Student: The target is a KTSC domain-containing protein from Flavobacterium, possibly just one domain of it: MKIIVYILITFCLLGCNPTNCNKIPLTFKTYEQAVSVVEKSTFEFQEETTKSSSWIEDANYYSCDKKNGFLIIETSRQKYIHKDVPIKIWEEFNNSTSLGKYYNRNIKNKFQLYIEK

The starting binder is an antibody Fv: VH: EVQLLESGGGLVQPGGSLRLSCAASGFTQTVSYMMWVRQAPGKGLEWVSGIIAYSGTTVYADSVKGRFTISRDNSKNTLYLQMNSLRAEDTAVYYCAYTLVGPGKGDRRQIWGQGTMVTVSS VL: DIQMTQSPSTLSASVGDRVTITCRASQSVYKSLAWYQQKPGKAPKLLIYKASTLESGVPSRFSGSGSGTEFTLTISSLQPDDFATYYCQQSQDGYTFGQGTKVEIK

The two are predicted to dock like this:
Amino acid sequence: MKIIVYILITFCLLGCNPTNCNKIPLTFKTYEQAVSVVEKSTFEFQEETTKSSSWIEDANYYSCDKKNGFLIIETSRQKYIHKDVPIKIWEEFNNSTSLGKYYNRNIKNKFQLYIEK
Amino acid sequence: EVQLLESGGGLVQPGGSLRLSCAASGFTQTVSYMMWVRQAPGKGLEWVSGIIAYSGTTVYADSVKGRFTISRDNSKNTLYLQMNSLRAEDTAVYYCAYTLVGPGKGDRRQIWGQGTMVTVSS
Amino acid sequence: DIQMTQSPSTLSASVGDRVTITCRASQSVYKSLAWYQQKPGKAPKLLIYKASTLESGVPSRFSGSGSGTEFTLTISSLQPDDFATYYCQQSQDGYTFGQGTKVEIK
Repeated sequence: MKIIVYILITFCLLGCNPTNCNKIPLTFKTYEQAVSVVEKSTFEFQEETTKSSSWIEDANYYSCDKKNGFLIIETSRQKYIHKDVPIKIWEEFNNSTSLGKYYNRNIKNKFQLYIEK
Repeated sequence: EVQLLESGGGLVQPGGSLRLSCAASGFTQTVSYMMWVRQAPGKGLEWVSGIIAYSGTTVYADSVKGRFTISRDNSKNTLYLQMNSLRAEDTAVYYCAYTLVGPGKGDRRQIWGQGTMVTVSS
Repeated sequence: DIQMTQSPSTLSASVGDRVTITCRASQSVYKSLAWYQQKPGKAPKLLIYKASTLESGVPSRFSGSGSGTEFTLTISSLQPDDFATYYCQQSQDGYTFGQGTKVEIK
């Protein structure tokens, strides 16, 4: 009845690492699972765009190693997730004059997250 | 405990040069973007230049293109602004600012230095 | 270059007043708009980004609205700490500040 509290305290004292990077699956069964897992995890580098466009309402980048990471694009209809996006591509996208054009040219149909089976 | 410290300001004649420095310390977050913003005495804010931490891409305001160069020494965690061909209208307090990200959600912060004064006068 | 125009340039108000400051962009910046507060002798402080999202630690009496070319910063009930100069900034293409709005005590 108090065992969970003791386990959490012990884990924190042994290694205060706020990230879940060692628990993120290498593969996912659905895109919805991938988005949920990534959005609920804590990464070493997480950045949200301060920009928007006519169809990209939000974009978030999540990286464990500060070299490659997940990119989640939000539109009015759905979210899109990419895997192994270089941090340089994220930063160029995030600082581009047109998020939509940069995405279509440099990200769309690249860095694909493949679903298991 | 996070600090940005600008230095290198001073009095300089028109046509002269100065190099501003911004030393950063006291944070564990990752730097994603760095910029210089200036403010002439009694006037508003003017963005001058920015540099993207990971790509090294630099951006400049039209008023300073070709005269100013932003750069970063990653080994010293220091931001620079090399200012050449200075004009009277470049007279301002120059601030550096850093965007910090991660780890974790909502850890984005923008931090600012206290500014260094540049005076361009005959 | 995207030009940002604020109005009014100066505003006199009393504690408790509802204060509204507007910002107009010369072309659409979508929601790529921030609001800053600056007190004399101090560096600017980010209040709002992406038009309407409050920065952490900013009092809820501050709110932002708008998209495209027209934006508003509202202070629902002015407090003594709110007498300052306010700037909008677009980040869609480069970074351009408005000329500022000084909020003074009446």

Where do they meet?

Tutor: Numbering each chain sequentially, the heavy chain covers target Phe45, Glu47, Lys66 and a helical face running from Ile87 to Asn95. The light chain meets target Glu48, Asp58 and the loop from Thr49 to Ser54. All structures and effects here are computed predictions, assessed at the interface, not measurements.

Student: Light Gln92 hydrogen-bonds to the backbone of target Thr97. What does Gln92Leu do?

Tutor: Predicted binding is unchanged. Leucine only grazes that area, so the bond seems dispensable. The starting design remains the baseline, our best so far.

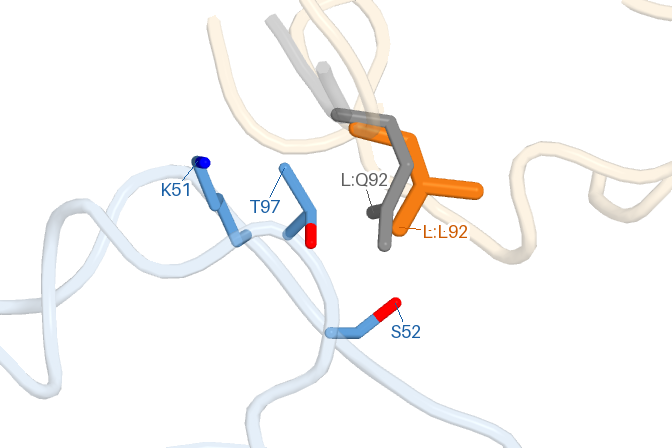
Light Gln92Leu by target Lys51, Ser52 and Thr97, with the old side chain gray, the new orange and the target blue. Here and below, any dashes link polar atoms that lie close in one sampled model; a bond that most other predictions lack is treated as absent in the text.

Student: Heavy Tyr54 rests against target Phe45, Lys66, Ile87 and Glu91. What about Tyr54Leu?

Tutor: The predicted effect is neutral. Leucine keeps the hydrophobic partners, Phe45 and Ile87, while heavy Ser55 gains a hydrogen bond to target Glu91, perhaps compensating.

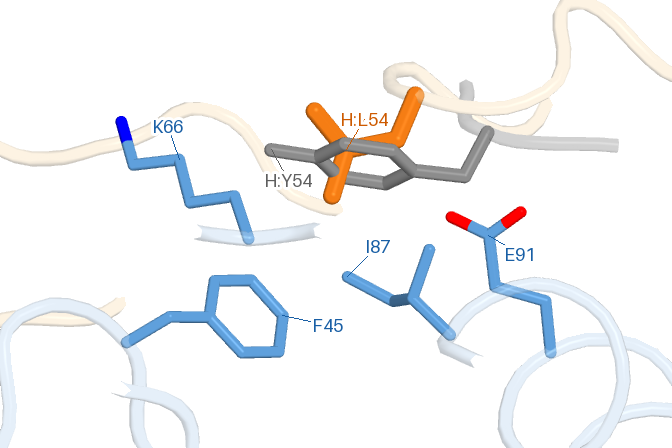
Heavy Tyr54Leu by target Phe45, Lys66, Ile87 and Glu91.

Student: Heavy Ser32 touches target Phe45 and hydrogen-bonds to Glu47. And Ser32Asp?

Tutor: Predicted binding is greatly reduced, and the mutant cannot be placed reliably. A carboxylate near target Glu47 and Glu91 is probably repelled.

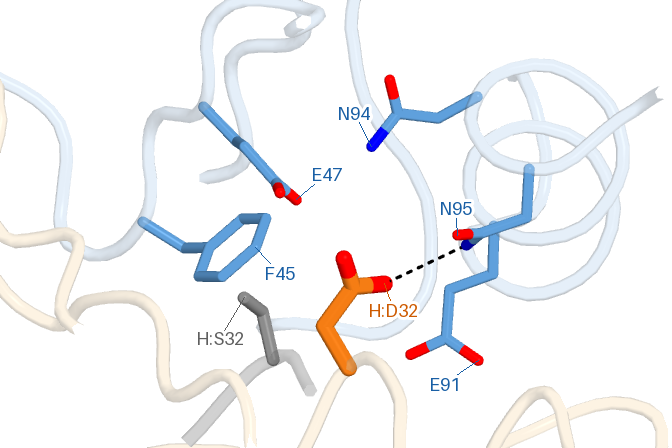
Heavy Ser32Asp by target Phe45, Glu47 and Glu91.

Student: Heavy Gly104, in CDR-H3, only brushes target Thr42, Phe43 and Gln46. How does Gly104Pro fare?

Tutor: The modelled interaction gets weaker. Proline meets target Asn17 instead, and contacts shift elsewhere, with heavy Tyr54 leaving target Lys66. The loop may need glycine's flexibility.

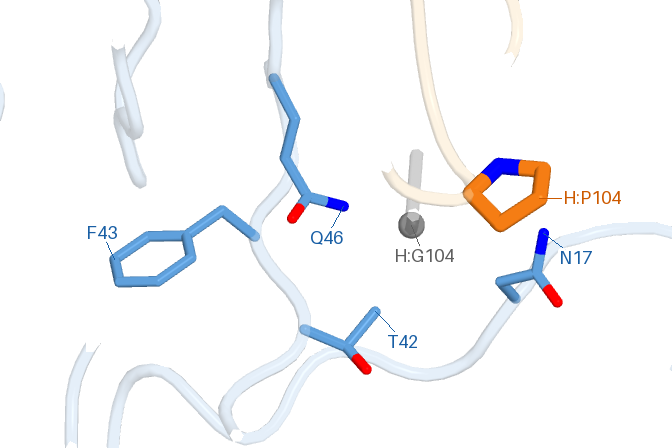
Heavy Gly104Pro by target Asn17, Thr42, Phe43 and Gln46.

Student: Back at heavy Ser32, against target Phe45 and Glu47, what about Ser32Gly?

Tutor: The predicted effect is negative. Glycine's backbone bonds to target Glu91, but the old contacts vanish, and heavy Thr30 loses target Phe45 and Lys66. A side chain here may hold CDR-H1 in position.

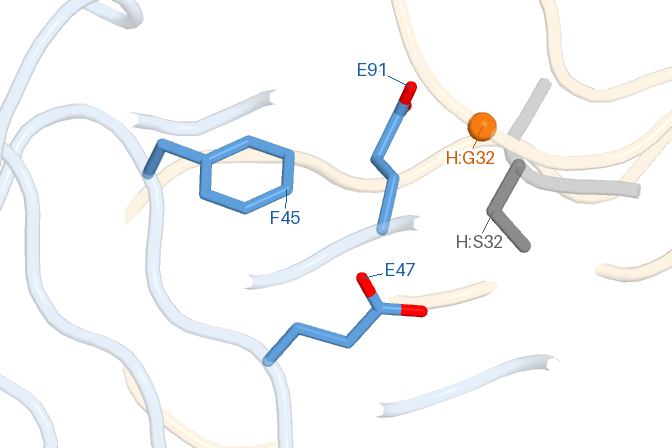
Heavy Ser32Gly by target Phe45, Glu47 and Glu91.

Student: Heavy Tyr33 hardly reaches target Asn95. What happens with Tyr33Arg?

Tutor: Predicted binding is improved, and this mutant becomes the baseline. Arginine hydrogen-bonds to Asn95, and heavy Ser55 to target Glu91. A long, positive hydrogen-bond donor plausibly suits this polar, acidic neighborhood.

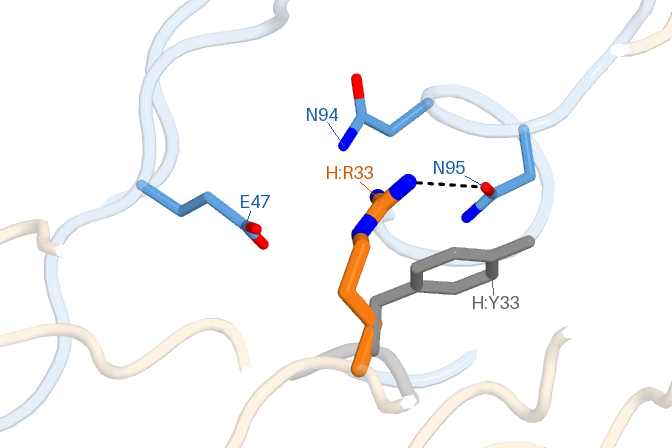
Heavy Tyr33Arg by target Glu47, Asn94 and Asn95.

Student: Heavy Tyr54 now contacts target Lys66, Ile87 and Glu91, bonding to the last through its backbone. And Tyr54Lys?

Tutor: The modelled interaction gets much weaker. Lysine keeps Ile87 and Glu91 but leaves Lys66, and heavy Ser32 loses target Phe45. Since leucine was tolerated, the likely problem is positive charge in a hydrophobic patch beside Lys66.

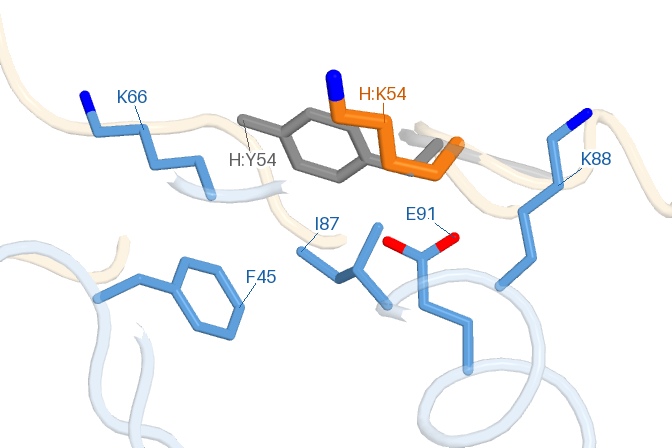
Heavy Tyr54Lys by target Phe45, Lys66, Ile87 and Glu91.

Student: What about Ser32Thr, at the heavy serine touching target Phe45 and Glu47?

Tutor: It is level with the baseline by the score. Threonine retains Phe45 without bonding to Glu47, and heavy Ser55 loses its bond to target Glu91. A small, neutral side chain apparently matters more than those bonds.

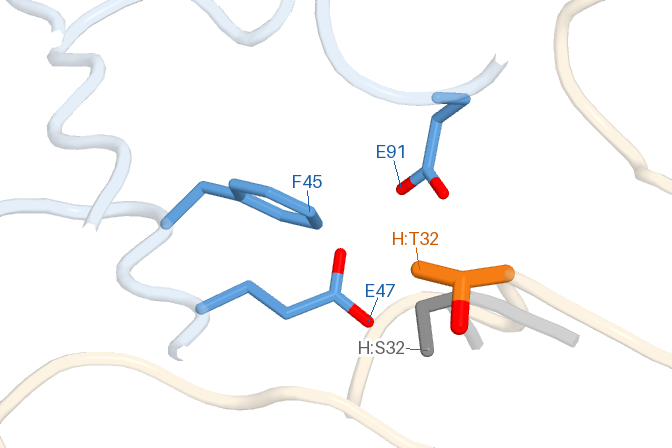
Heavy Ser32Thr by target Phe45, Glu47 and Glu91.

Student: Heavy Pro103 lies against target Thr19 and Glu44. What does Pro103Phe do?

Tutor: Predicted binding is essentially unchanged. The ring also reaches target Pro18 and Thr42, and the loop gains bonds to target Gln46 while losing those to Phe43 and Asn17. The trade seems to cancel out.

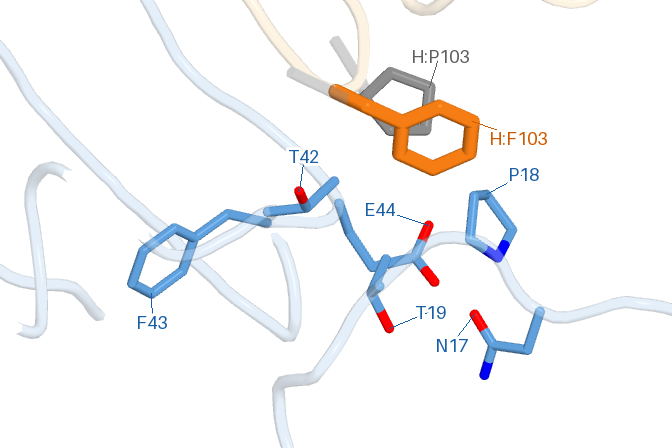
Heavy Pro103Phe by target Pro18, Thr19, Thr42 and Glu44.

Student: Light Gln92 still bonds to target Thr97. How about Gln92Asn?

Tutor: The predicted effect is negligible. The shorter residue gives up Thr97, and its backbone bonds to target Lys51. Again, this side chain seems to contribute little.

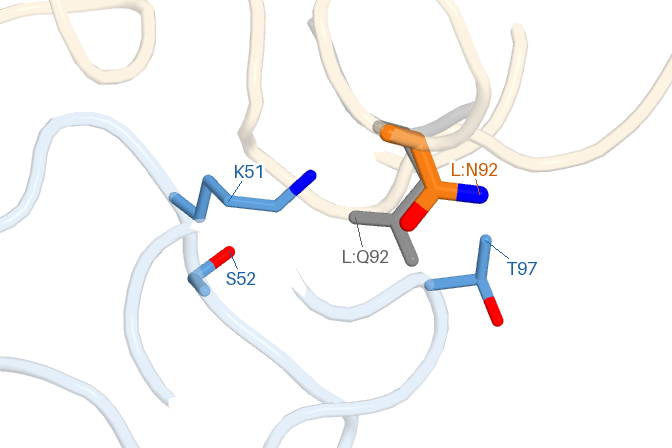
Light Gln92Asn by target Lys51, Ser52 and Thr97.

Student: Light Ser32 hydrogen-bonds to the backbone of target Ser52. And Ser32Lys?

Tutor: The predicted effect is strongly negative, with no trustworthy arrangement of the complex. Lysine is probably too long to fit against this target loop.

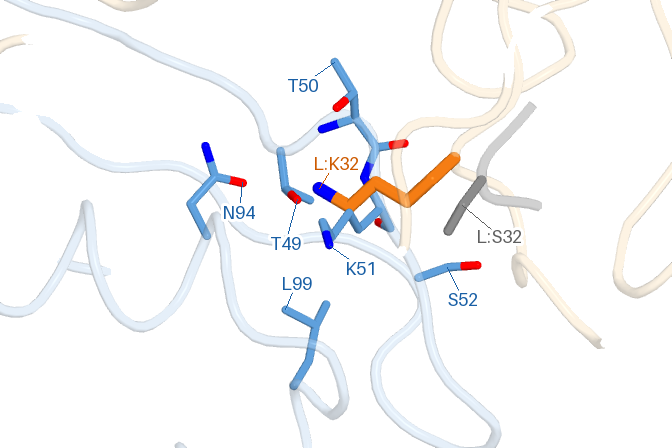
Light Ser32Lys, overlaid on the baseline pose, by target Thr49 through Ser52.

Student: What if that same light serine, bonded to target Ser52, takes the uncharged edit Ser32Gln?

Tutor: That mutant is far inferior by the score, and its placement is also uncertain. With no charge added, size is the likelier explanation for both results.

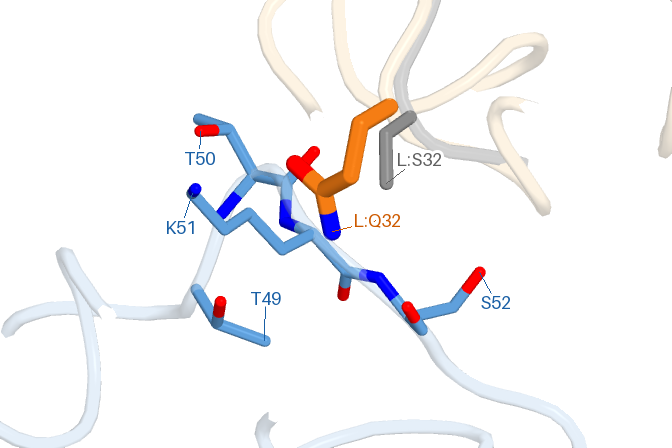
Light Ser32Gln, overlaid on the baseline pose, by target Thr49 through Ser52.

Student: Heavy Ser55 bonds to target Glu91 through both backbone and side chain. What about Ser55Tyr?

Tutor: Predicted binding is reduced. Tyrosine reaches target Ile87 and Lys88 but keeps only the backbone bond, and heavy Tyr54 no longer packs against Glu91. The ring may crowd its neighbor.

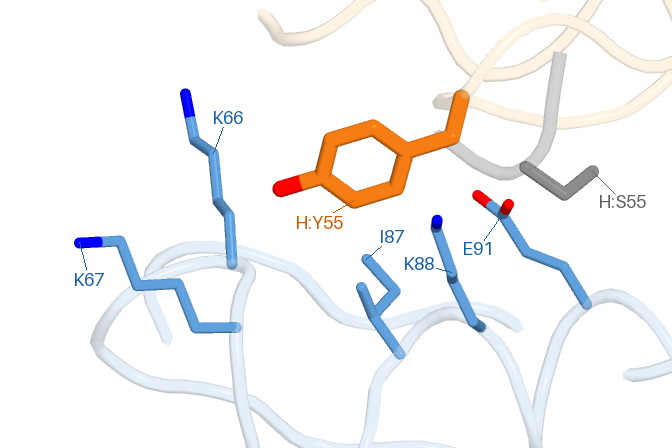
Heavy Ser55Tyr by target Ile87, Lys88 and Glu91.

Student: Heavy Val101 sits against target Phe45 and Glu47. How does Val101Tyr fare?

Tutor: The modelled interaction becomes far weaker. Tyrosine contacts target Gln46 and Glu47 and bonds to the Glu48 backbone, but leaves Phe45, while heavy Ser32 loses its bond to Glu47. The ring seems too large for valine's niche.

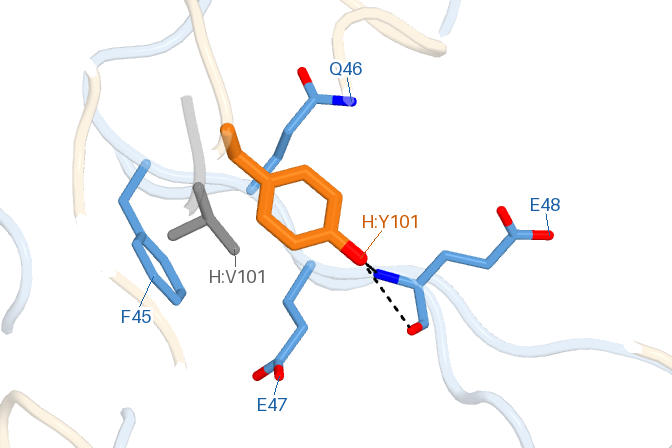
Heavy Val101Tyr by target Phe45, Gln46, Glu47 and Glu48.

Student: Heavy Ile52 touches target Glu91 and Asn95. And Ile52Leu?

Tutor: The predicted effect is positive, making this the new baseline. Leucine keeps both partners, the heavy Ala53 backbone bonds to Glu91, and heavy Ser55 meets target Lys88. Moving the side-chain branch may let CDR-H2 settle against the helix.

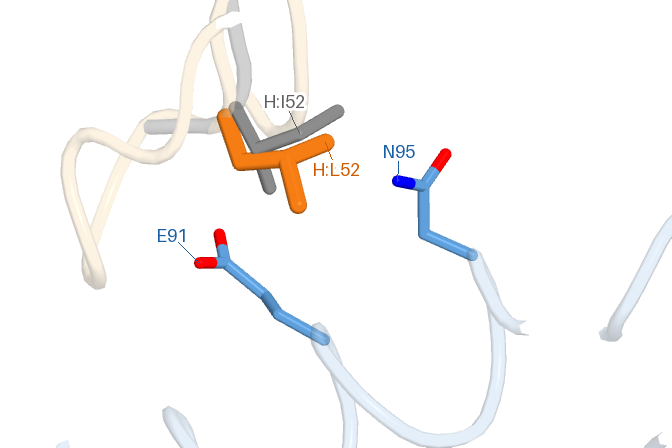
Heavy Ile52Leu by target Glu91 and Asn95.

Student: Heavy Tyr54 here contacts target Phe45, Lys66, Ile87 and Glu91. What does Tyr54Phe do?

Tutor: The modelled interaction gets weaker. Phenylalanine keeps all but Lys66, and heavy Ser55 leaves target Lys88. The hydroxyl may help seat the ring, but leucine lost Lys66 at no cost in the starting design, so the contacts don't fully explain this.

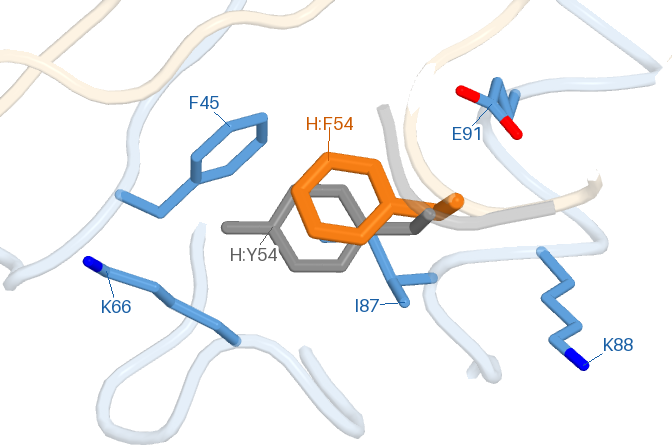
Heavy Tyr54Phe by target Phe45, Lys66, Ile87, Lys88 and Glu91.

Student: Which design is best overall?

Tutor: The one carrying heavy Tyr33Arg and Ile52Leu. It is far superior to the start by the score, with a confidently predicted interface: VH: EVQLLESGGGLVQPGGSLRLSCAASGFTQTVSRMMWVRQAPGKGLEWVSGILAYSGTTVYADSVKGRFTISRDNSKNTLYLQMNSLRAEDTAVYYCAYTLVGPGKGDRRQIWGQGTMVTVSS VL: DIQMTQSPSTLSASVGDRVTITCRASQSVYKSLAWYQQKPGKAPKLLIYKASTLESGVPSRFSGSGSGTEFTLTISSLQPDDFATYYCQQSQDGYTFGQGTKVEIK

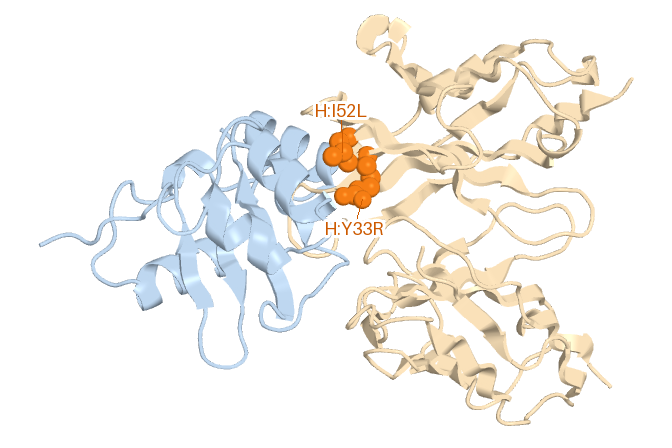
The final complex, target pale blue and binder pale orange, with the edited side chains as orange spheres.

Student: So what does this target want?

Tutor: Around target Phe45, the predictions favor compact valine at heavy 101, serine or threonine at heavy 32, and tyrosine at heavy 54, where leucine was tolerated earlier. Along the helix, they favor leucine at heavy 52, serine at heavy 55 and arginine at heavy 33, although arginine's bond to target Asn95 does not persist in the final model.

Against the target loop, they favor small serine at light 32. Nearby, light Lys50 forms salt bridges with target Glu48 and Asp58, though it was never varied. Light 92 and heavy 103 look permissive.

They argue against bulk at light 32, heavy 55 and heavy 101, aspartate or glycine at heavy 32, lysine or phenylalanine at heavy 54, and proline at heavy 104.